Designing a minibinder against a manganese transport regulator

The site on the manganese transport regulator of Ruminiclostridium cellobioparum posed a problem of mixed chemistry. Its largely helical surface combined acidic side chains with histidines and hydrophobic residues, and any polar group that a binder covers must give up its contact with water.

Target sequence: MMDKLSFTMENYLEAVYELSGESGSVRLTDVAAWMNVTKSTANTAMSILAQKGLITNEKYQQIYLTDAGLETAGIISEKHHIIQRFFTDVLRIDDGTADTDACAIEHVISGKSVTAMRDFLKDFSKNSKI

Starting binder, 83 residues: SSSRLEVEVEGDIITIRARGRELVTRYKDPEKAAQAARILRGLAERRGDPVEALRRFIARLPQLFEDPEEARRLFEEFIRALQ

Predicted complex (target, then binder):
């Protein structure tokens, strides 16, 4: 009920997810650099995400996603990815514009709409193989 | 497919390989190169598209490079060649 993240917190959670890769962890300094904020500002954002149970910030400036954080971040990142693919593959929009628009839209688009876009992309890919 | 982004670090230099092409760039120091490599690898693993990973990286972190303006130009040329 009260678990909706602000756009700002979604950006931080997505950054942790995007930068962690296979290791499942990311350095606080890398998050700060990526978000173009001070280390102190990034640390405050991590504390908020930790309070919500989405990350752990346990030792030596290493940040790990919890299971809940991974699931939530995956949804946010999937929205970006699907929007970007739809714009590039279906609408033939250039990569730079598609990425910028996906970044703006991901915070406001419903999961229902993204699911519809994903389903359309599956069919679109099949048609291009026939 | 094997269209993954490969990242090799030697000191303050990173060699990036994708789709049979290679880009070599110099960072301000070895710590900045190590940071860049970590970020590039993470982005590549999450996106699966080397063009998207490279574009996002150079847009956010040009200041890690010894010469940021040259780095932007080299990345643009490399990205264009991958498409």
């Amino acid at each position: 009920m009260m678990d909706k993240l602000s756009f700002t917190m979604e950006n931080y959670l997505e950054a942790v997810y995007e930068l962690s890769g296979e290791s499942g962890s990311v350095r606080l300094t890398d998050v700060a650099a990526w978000m173009n904020v001070t280390k102190s500002t990034a640390n405050t954002a991590m504390s908020i995400l930790a309070q919500k149970g989405l990350i752990t910030n346990e030792k030596y400036q290493q940040i790990y996603l919890t299971d809940a954080g991974l699931e939530t971040a995956g949804i946010i990142s999937e929205k970006h990815h699907i929007i970007q693919r739809f714009f590039t593959d279906v609408l033939r929009i250039d990569d730079g514009t598609a990425d910028t628009d996906a970044c703006a839209i991901e915070h406001v688009i419903s999961g229902k709409s993204v699911t519809a876009m994903r389903d359309f992309l599956k069919d679109f890919s099949k048609n291009s193989k026939i | 497919s094997s269209s993954r982004l490969e990242v090799e670090v030697e000191g303050d230099i990173i060699t990036i390989r994708a789709r049979g092409r290679e880009l070599v760039t110099r960072y301000k120091d070895p710590e900045k190169a190590a940071q860049a490599a970590r970020i590039l690898r993470g982005l590549a693993e999450r996106r699966g598209d080397p063009v998207e990973a490279l574009r996002r990286f150079i847009a956010r972190l040009p200041q890690l490079f010894e010469d940021p303006e040259e780095a932007r130009r080299l990345f643009e040329e490399f990205i264009r060649a991958l498409q």

The binder's first helix lay across the target's Tyr17 to Glu22, Asp30 and Trp34, while its second reached Asp95 and Asp99. All mutations were made in the binder, each time on the running best. Nothing was measured: every structure and outcome here came from computational prediction.

Trial 1 put valine in place of Ile14 and arginine in place of Glu52. Versus the running best, this was predicted to bind better. Position 14, in a strand, made no lasting target contact. On the second helix, glutamate had grazed the target's His81 and Gln84, and arginine grazed only His81. Reversing the charge near an acidic surface may have helped. Both mutations were carried forward.

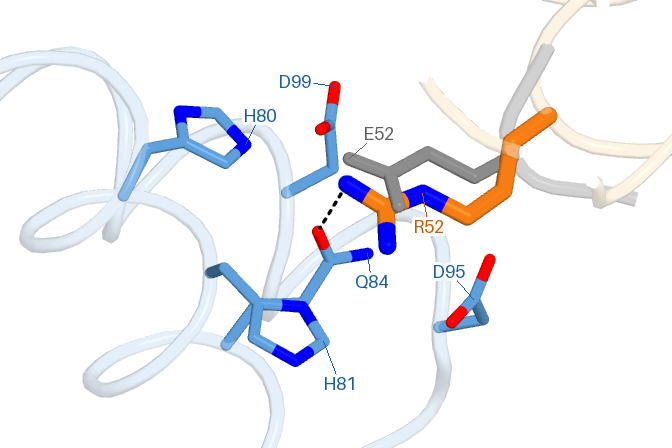
Arginine in place of Glu52 near the target's His81 and Gln84, with the old side chain gray, the new one orange and target residues blue. These views use one predicted model apiece and draw its polar contacts as dashes; some don't hold up in repeat predictions, and the text doesn't count them.

Trial 2 introduced tyrosine in place of Arg47 and isoleucine in place of Leu61. The binder's predicted hold became tighter. On the first helix, Arg47 had formed a salt bridge with the target's Glu18; tyrosine lay against that glutamate and hydrogen-bonded to it and to Ser77. A ring with a hydroxyl offers both packing and polar contact, which may have suited this spot. Loop residue 61 still rested on the target's Ala33 and Trp34. Both mutations were kept.

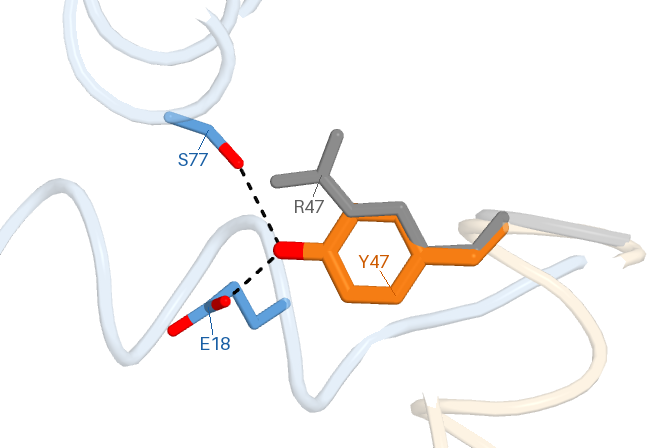
Tyrosine in place of Arg47 by the target's Glu18 and Ser77, with the old binder laid onto the new pose.

Trial 3 used lysine in place of Gln35, valine in place of Gly42 and asparagine in place of Ile61. The predicted outcome was a large loss of affinity, and no reliable complex emerged. Gln35 had hydrogen-bonded to the target's Asp30 and Thr29 backbone, while Gly42 had skimmed Glu18, Leu19 and Gly21. Valine may have crowded that approach, and polar asparagine may have suited the target's Trp34 poorly.

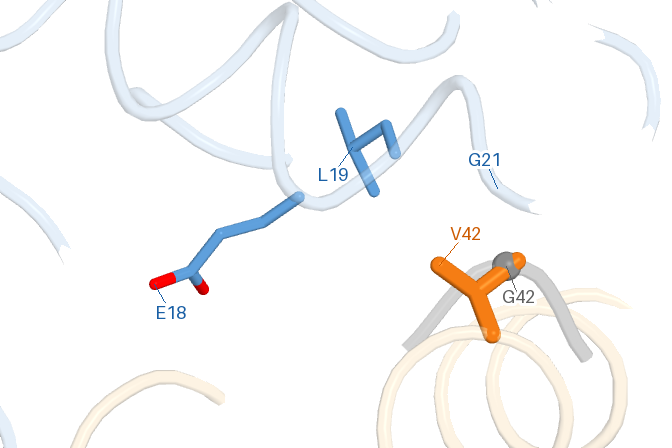
Valine in place of Gly42 near the target's Glu18, Leu19 and Gly21.

In trial 4, what asparagine in place of Ser3, serine in place of Asp29 and arginine in place of Leu74 produced was tighter predicted binding. None of these loop and third-helix positions touched the target steadily, before or after. The binder's Arg46 regained packing against the target's Gly21, but the contacts offered no clear explanation. All three mutations were carried forward.

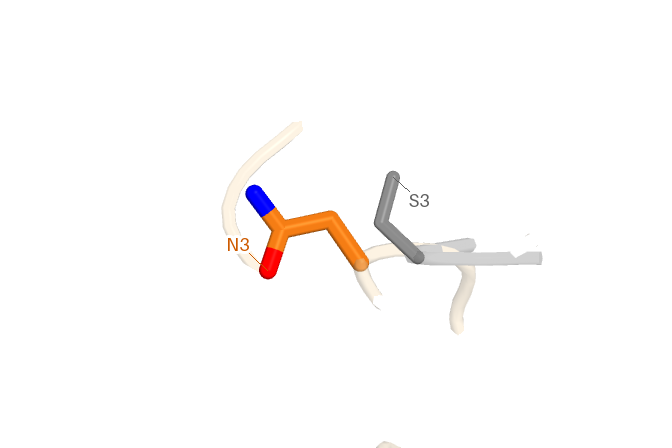
Asparagine in place of Ser3, with no target residue close enough to draw.

In trial 5, proline in place of Ser2 and serine in place of Thr25 left predicted affinity about as it was. Both positions, in a loop and a strand, stayed off the interface. The binder's Arg55 lost its salt bridge to the target's Asp89 at no evident cost. The running best was unchanged.

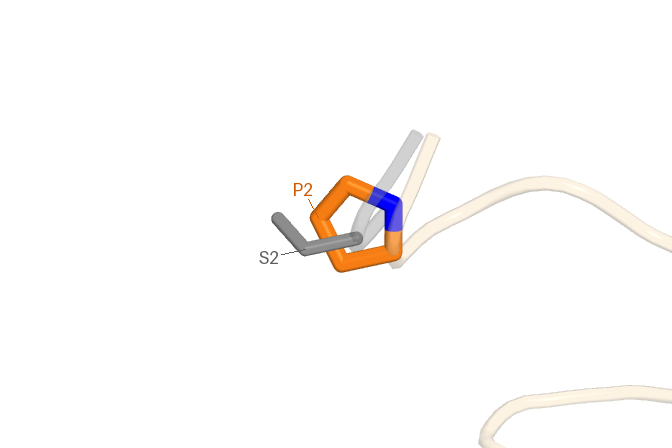
Proline in place of Ser2, with no target residue within drawing range.

Trial 6 put threonine in place of Arg46, serine in place of Arg52 and glutamate in place of Ala59. Versus the running best, it was predicted to bind far worse. Threonine kept backbone hydrogen bonds around the target's Tyr17 but lost arginine's bond to Ser20. Arg52 had by then been hydrogen-bonding to the target's His81, which serine hardly reached. Glu59, like alanine, lay against the target's Asp99, presumably adding charge repulsion. The variant was dropped.

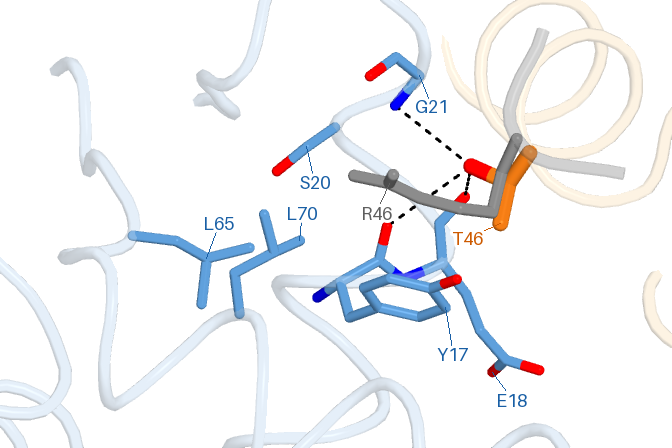
Threonine in place of Arg46 beside the target's Tyr17, Glu18, Ser20 and Gly21.

The changes in trial 7 were serine in place of Thr25 and alanine in place of Leu54. The modelled hold was neither appreciably tighter nor looser. Although on the second helix, position 54 had no steady target contact with either side chain, and neither did position 25. Neither mutation was kept.

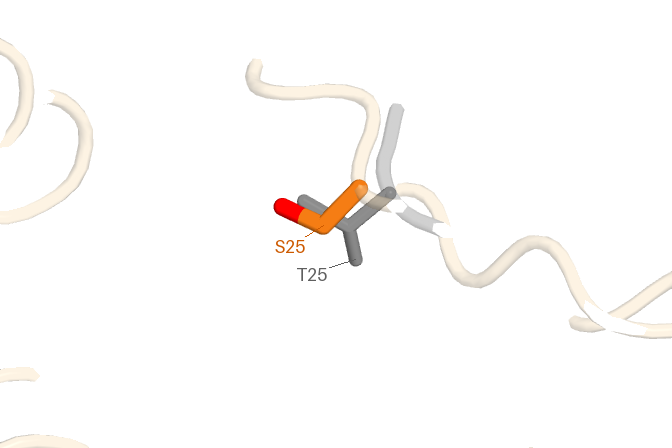
Serine in place of Thr25, with no target residue near enough to show.

For trial 8, with leucine in place of Ile39, lysine in place of Arg52 and tyrosine in place of Phe57, the predicted outcome was a loss of affinity. Leucine kept isoleucine's packing on the target's Leu19 and Asp30 but missed Trp34. Lysine gave up the target's His81 and merely brushed Asp99, while position 57 still grazed Trp34. The binder's Arg56 also lost its salt bridge to the target's Glu14. Similar side chains, it seemed, need not fit alike.

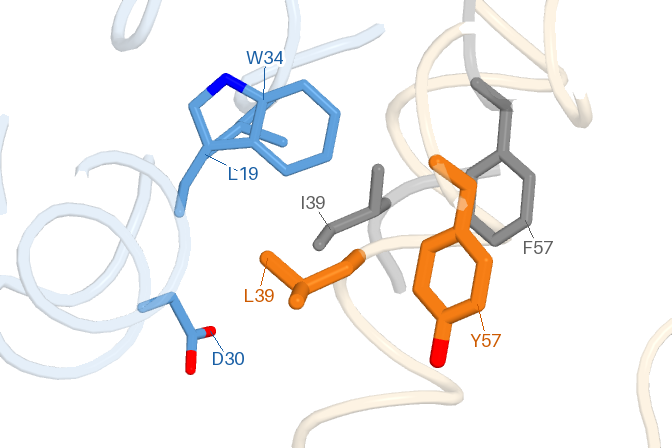
Leucine in place of Ile39 and tyrosine in place of Phe57, with the target's Leu19, Asp30 and Trp34.

What trial 9 produced, with proline in place of Ser2 and alanine in place of Leu54, was essentially unaltered predicted binding. Neither position engaged the target. The binder's Arg4 gained a salt bridge to the target's Glu22, while Arg55 lost its own to Asp89. The running best stood.

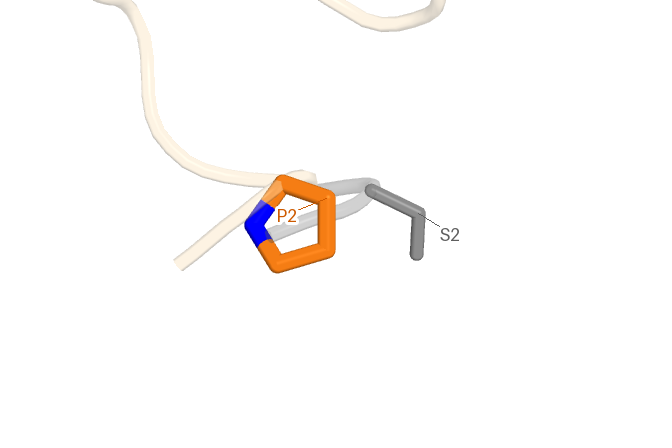
Proline in place of Ser2, shown without target residues because none lay close.

In trial 10, alanine in place of Arg46, lysine in place of Arg56 and asparagine in place of Ala59 weakened predicted affinity. Ala46 retained only packing on the target's Glu18. On the second helix, Arg56 had bridged the target's Glu14, Glu18 and Asp99 and hydrogen-bonded to His80; lysine lost Glu14 and His80. Arginine's broad, flat tip can serve more partners than lysine's amine, a plausible factor. Asn59 left the target's Asp99 and just brushed Asp95 and Gly96.

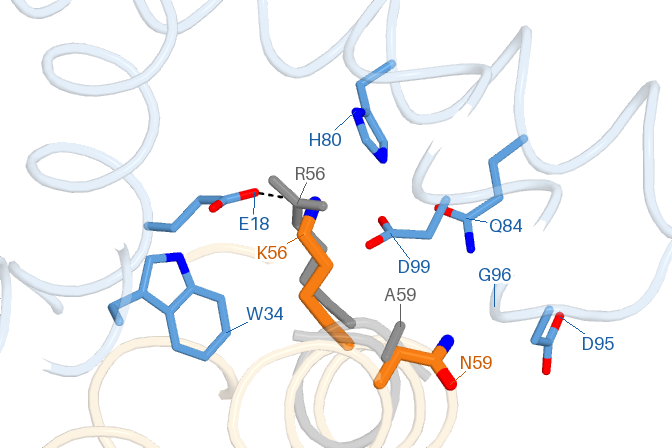
Lysine in place of Arg56 and asparagine in place of Ala59, with the target's Glu18, Trp34, His80 and Asp99.

Trial 11 put histidine in place of Arg46, glutamine in place of Arg52 and tyrosine in place of Arg56. Against the running best, it was expected to bind far worse. His46 packed on the target's Tyr17 and Glu18 without arginine's hydrogen bonds, and Gln52 scarcely met His81. Tyr56 hydrogen-bonded to the target's Glu18 and His80 but formed no salt bridges. Removing so much positive charge opposite an acidic surface was probably costly.

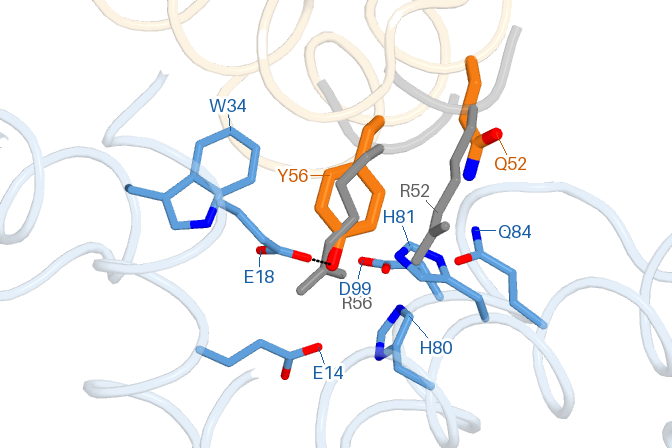
Tyrosine in place of Arg56 and glutamine in place of Arg52, with the target's Glu14, Glu18, His80, His81 and Asp99.

Trial 12 introduced tyrosine in place of both Arg55 and Ala59. The predicted hold stayed about the same. Tyr55 traded the salt bridge with the target's Asp89 for a hydrogen bond to Asp95, and Tyr59 packed on Asp95 and Gly96 instead of Asp99. This stretch of the second helix apparently had room for rings, but the pair was not adopted.

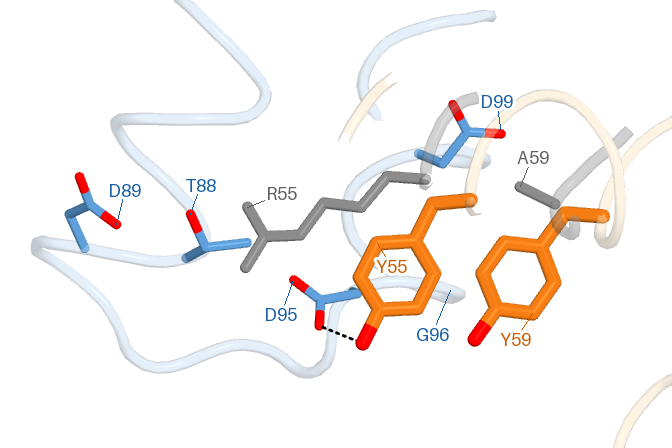
Tyrosine in place of Arg55 and Ala59 near the target's Asp89, Asp95, Gly96 and Asp99.

For trial 13, with isoleucine in place of Leu43 and valine in place of Arg56, the prediction was a large loss of affinity. On the first helix, Ile43 kept leucine's packing on the target's Glu18 and Trp34 and added a backbone hydrogen bond to Glu18. Val56 touched only Trp34. The vanished salt bridges and His80 bond were the likelier cause, though neither mutation was tested alone.

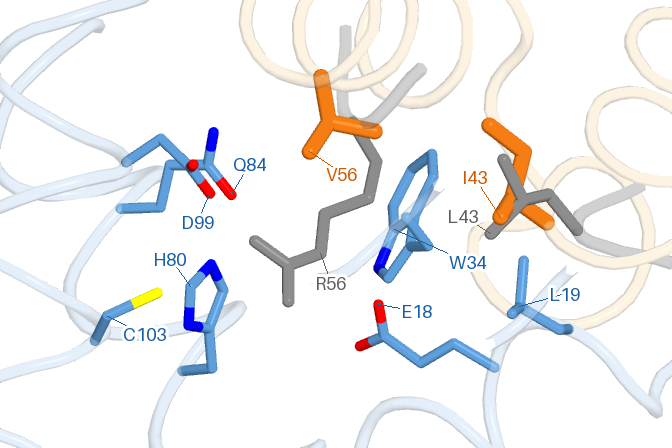
Valine in place of Arg56 and isoleucine in place of Leu43, with the target's Glu18, Trp34, His80 and Asp99.

In trial 14, what came of asparagine in place of Arg38, tyrosine in place of Arg60 and tryptophan in place of Ile61 was much weaker predicted binding. The complex was too uncertain to assign new contacts. Arg38 had paired with the target's Asp30, Arg60 had lain against Trp34 and Asp99, and Ile61 against Ala33 and Trp34. Lost charge or crowding by the rings could have been responsible.

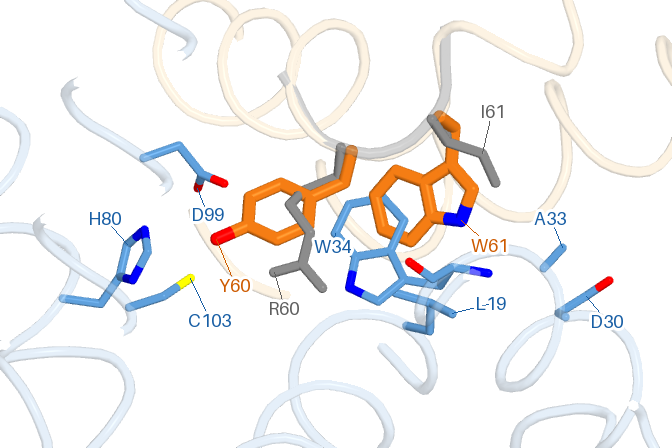
Tyrosine in place of Arg60 and tryptophan in place of Ile61 near the target's Ala33, Trp34 and Asp99, with the variant laid onto the earlier design's pose.

In trial 15, asparagine in place of both Leu43 and Arg52 sharply weakened predicted affinity, leaving no dependable pose. Leucine had covered the target's Trp34 and Glu18, and arginine had reached His81. A small amide was plausibly too polar for the first role and too short for the second.

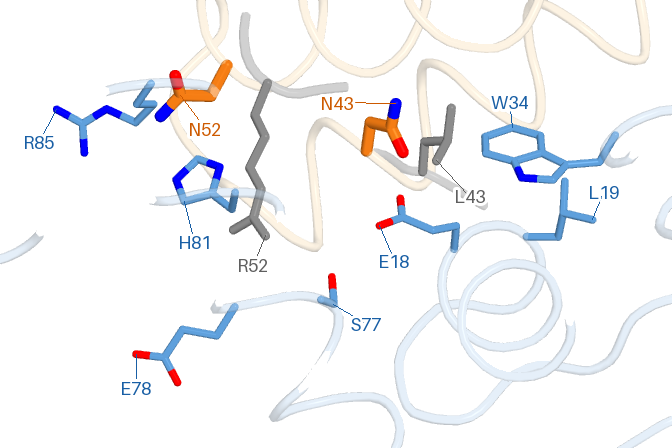
Asparagine in place of Arg52 and Leu43, with the target's Glu18, Trp34 and His81.

Trial 16 put histidine in place of Arg52 and valine in place of Arg60. Versus the running best, it was predicted to bind far worse. Histidine preserved the hydrogen bond and packing with the target's His81, while valine kept Trp34 but lost Asp99. The binder's Arg56 also let go of the target's Glu14. The His81 contact was evidently not enough, and lost positive charge may have mattered.

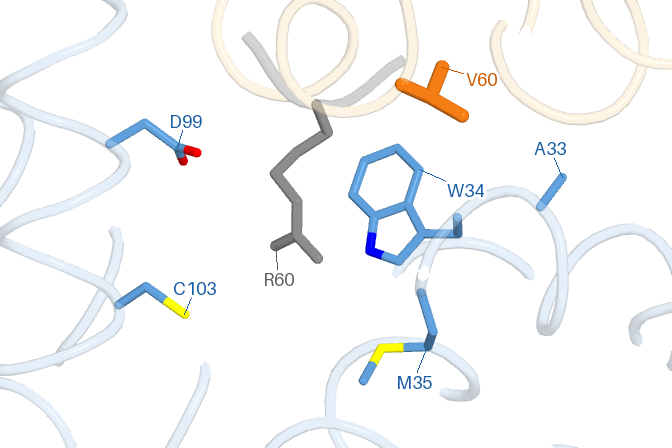
Valine in place of Arg60 near the target's Trp34 and Asp99.

Trial 17 introduced phenylalanine in place of both Leu43 and Arg55. The modelled hold became much looser. Phe43 added packing on the target's Leu19, but the binder's Ile39 lost the target's Trp34, and Arg56 lost Glu14. Phe55 lay on the target's Asp95 without bridging to Asp89. Since that bridge had been dispensable earlier, the ring at 43 may have disturbed its neighbours, although Phe55 also lacked the hydroxyl of the tolerated tyrosine.

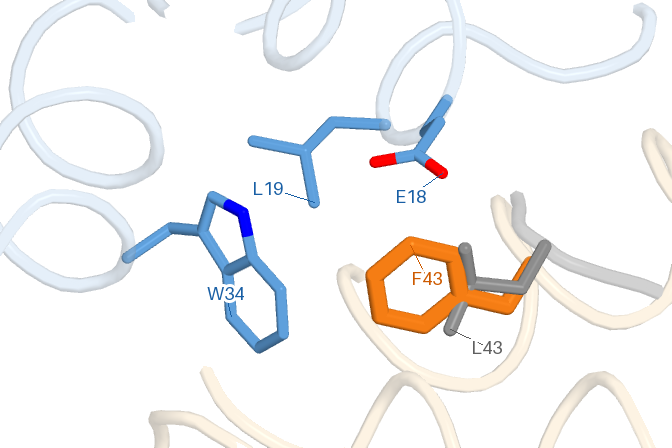
Phenylalanine in place of Leu43 beside the target's Glu18, Leu19 and Trp34.

For trial 18, with leucine in place of Ile39, phenylalanine in place of Leu43 and tyrosine in place of Arg46, the predicted outcome was a large loss of affinity. No trustworthy pose was found. These first-helix positions had covered the target's Leu19 and Trp34 and hydrogen-bonded around Ser20, and the new shapes may not have fitted there.

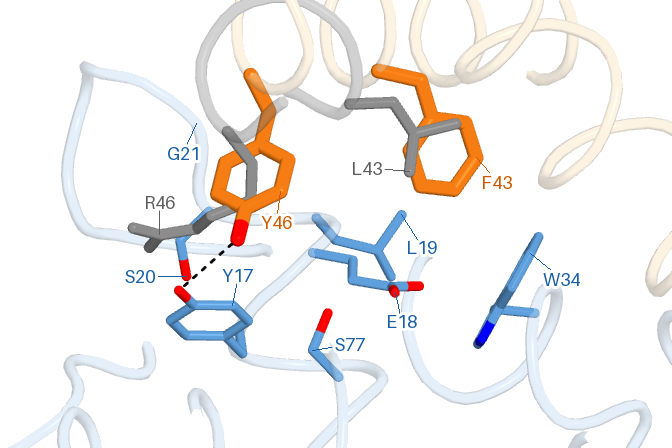
Tyrosine in place of Arg46 and phenylalanine in place of Leu43, with the target's Tyr17 to Gly21 and Trp34.

The best design overall came from trial 4 and held the mutations of trials 1, 2 and 4. It was predicted to bind far better than the start, with a confidently modelled interface.

Final binder: SSNRLEVEVEGDIVTIRARGRELVTRYKSPEKAAQAARILRGLAERYGDPVRALRRFIARIPQLFEDPEEARRRFEEFIRALQ

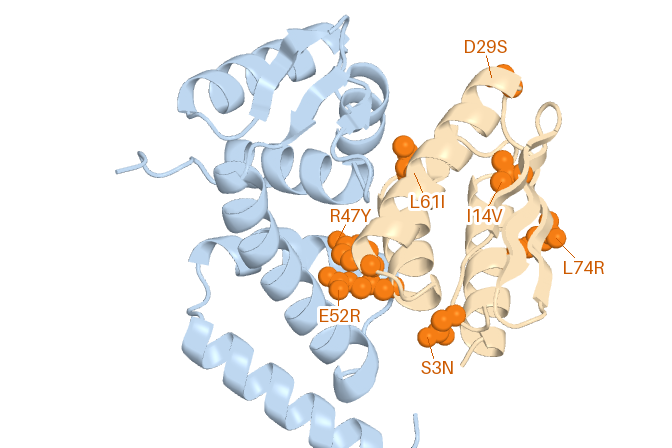
The whole final complex, with the target pale blue, the binder pale orange and side chains that differ from the start as orange spheres.

Because mutations always came in groups, the lessons for single positions remained inferences. The predictions favored medium-sized aliphatic side chains around the target's Trp34, namely the binder's Ile39, Leu43 and Ile61, with glycine at 42 where the helix passed close. Around that patch they favored long, positive side chains: Arg56 among the target's Glu14, Glu18, His80 and Asp99, Arg46 along Tyr17 to Gly21, Arg52 at His81, Arg60 at Asp99 and Arg38 at Asp30. The binder's Tyr47 and Gln35 added neutral hydrogen bonds to the target's Glu18 and Ser77, and to Asp30, respectively.

Positions 55 and 59 tolerated a pair of tyrosines, and positions 2, 25 and 54 mattered little. The predictions argued against shortening or neutralizing the central arginines, placing an acid opposite the target's Asp99, and bringing bulky rings or small polar side chains into the aliphatic patch around its Trp34.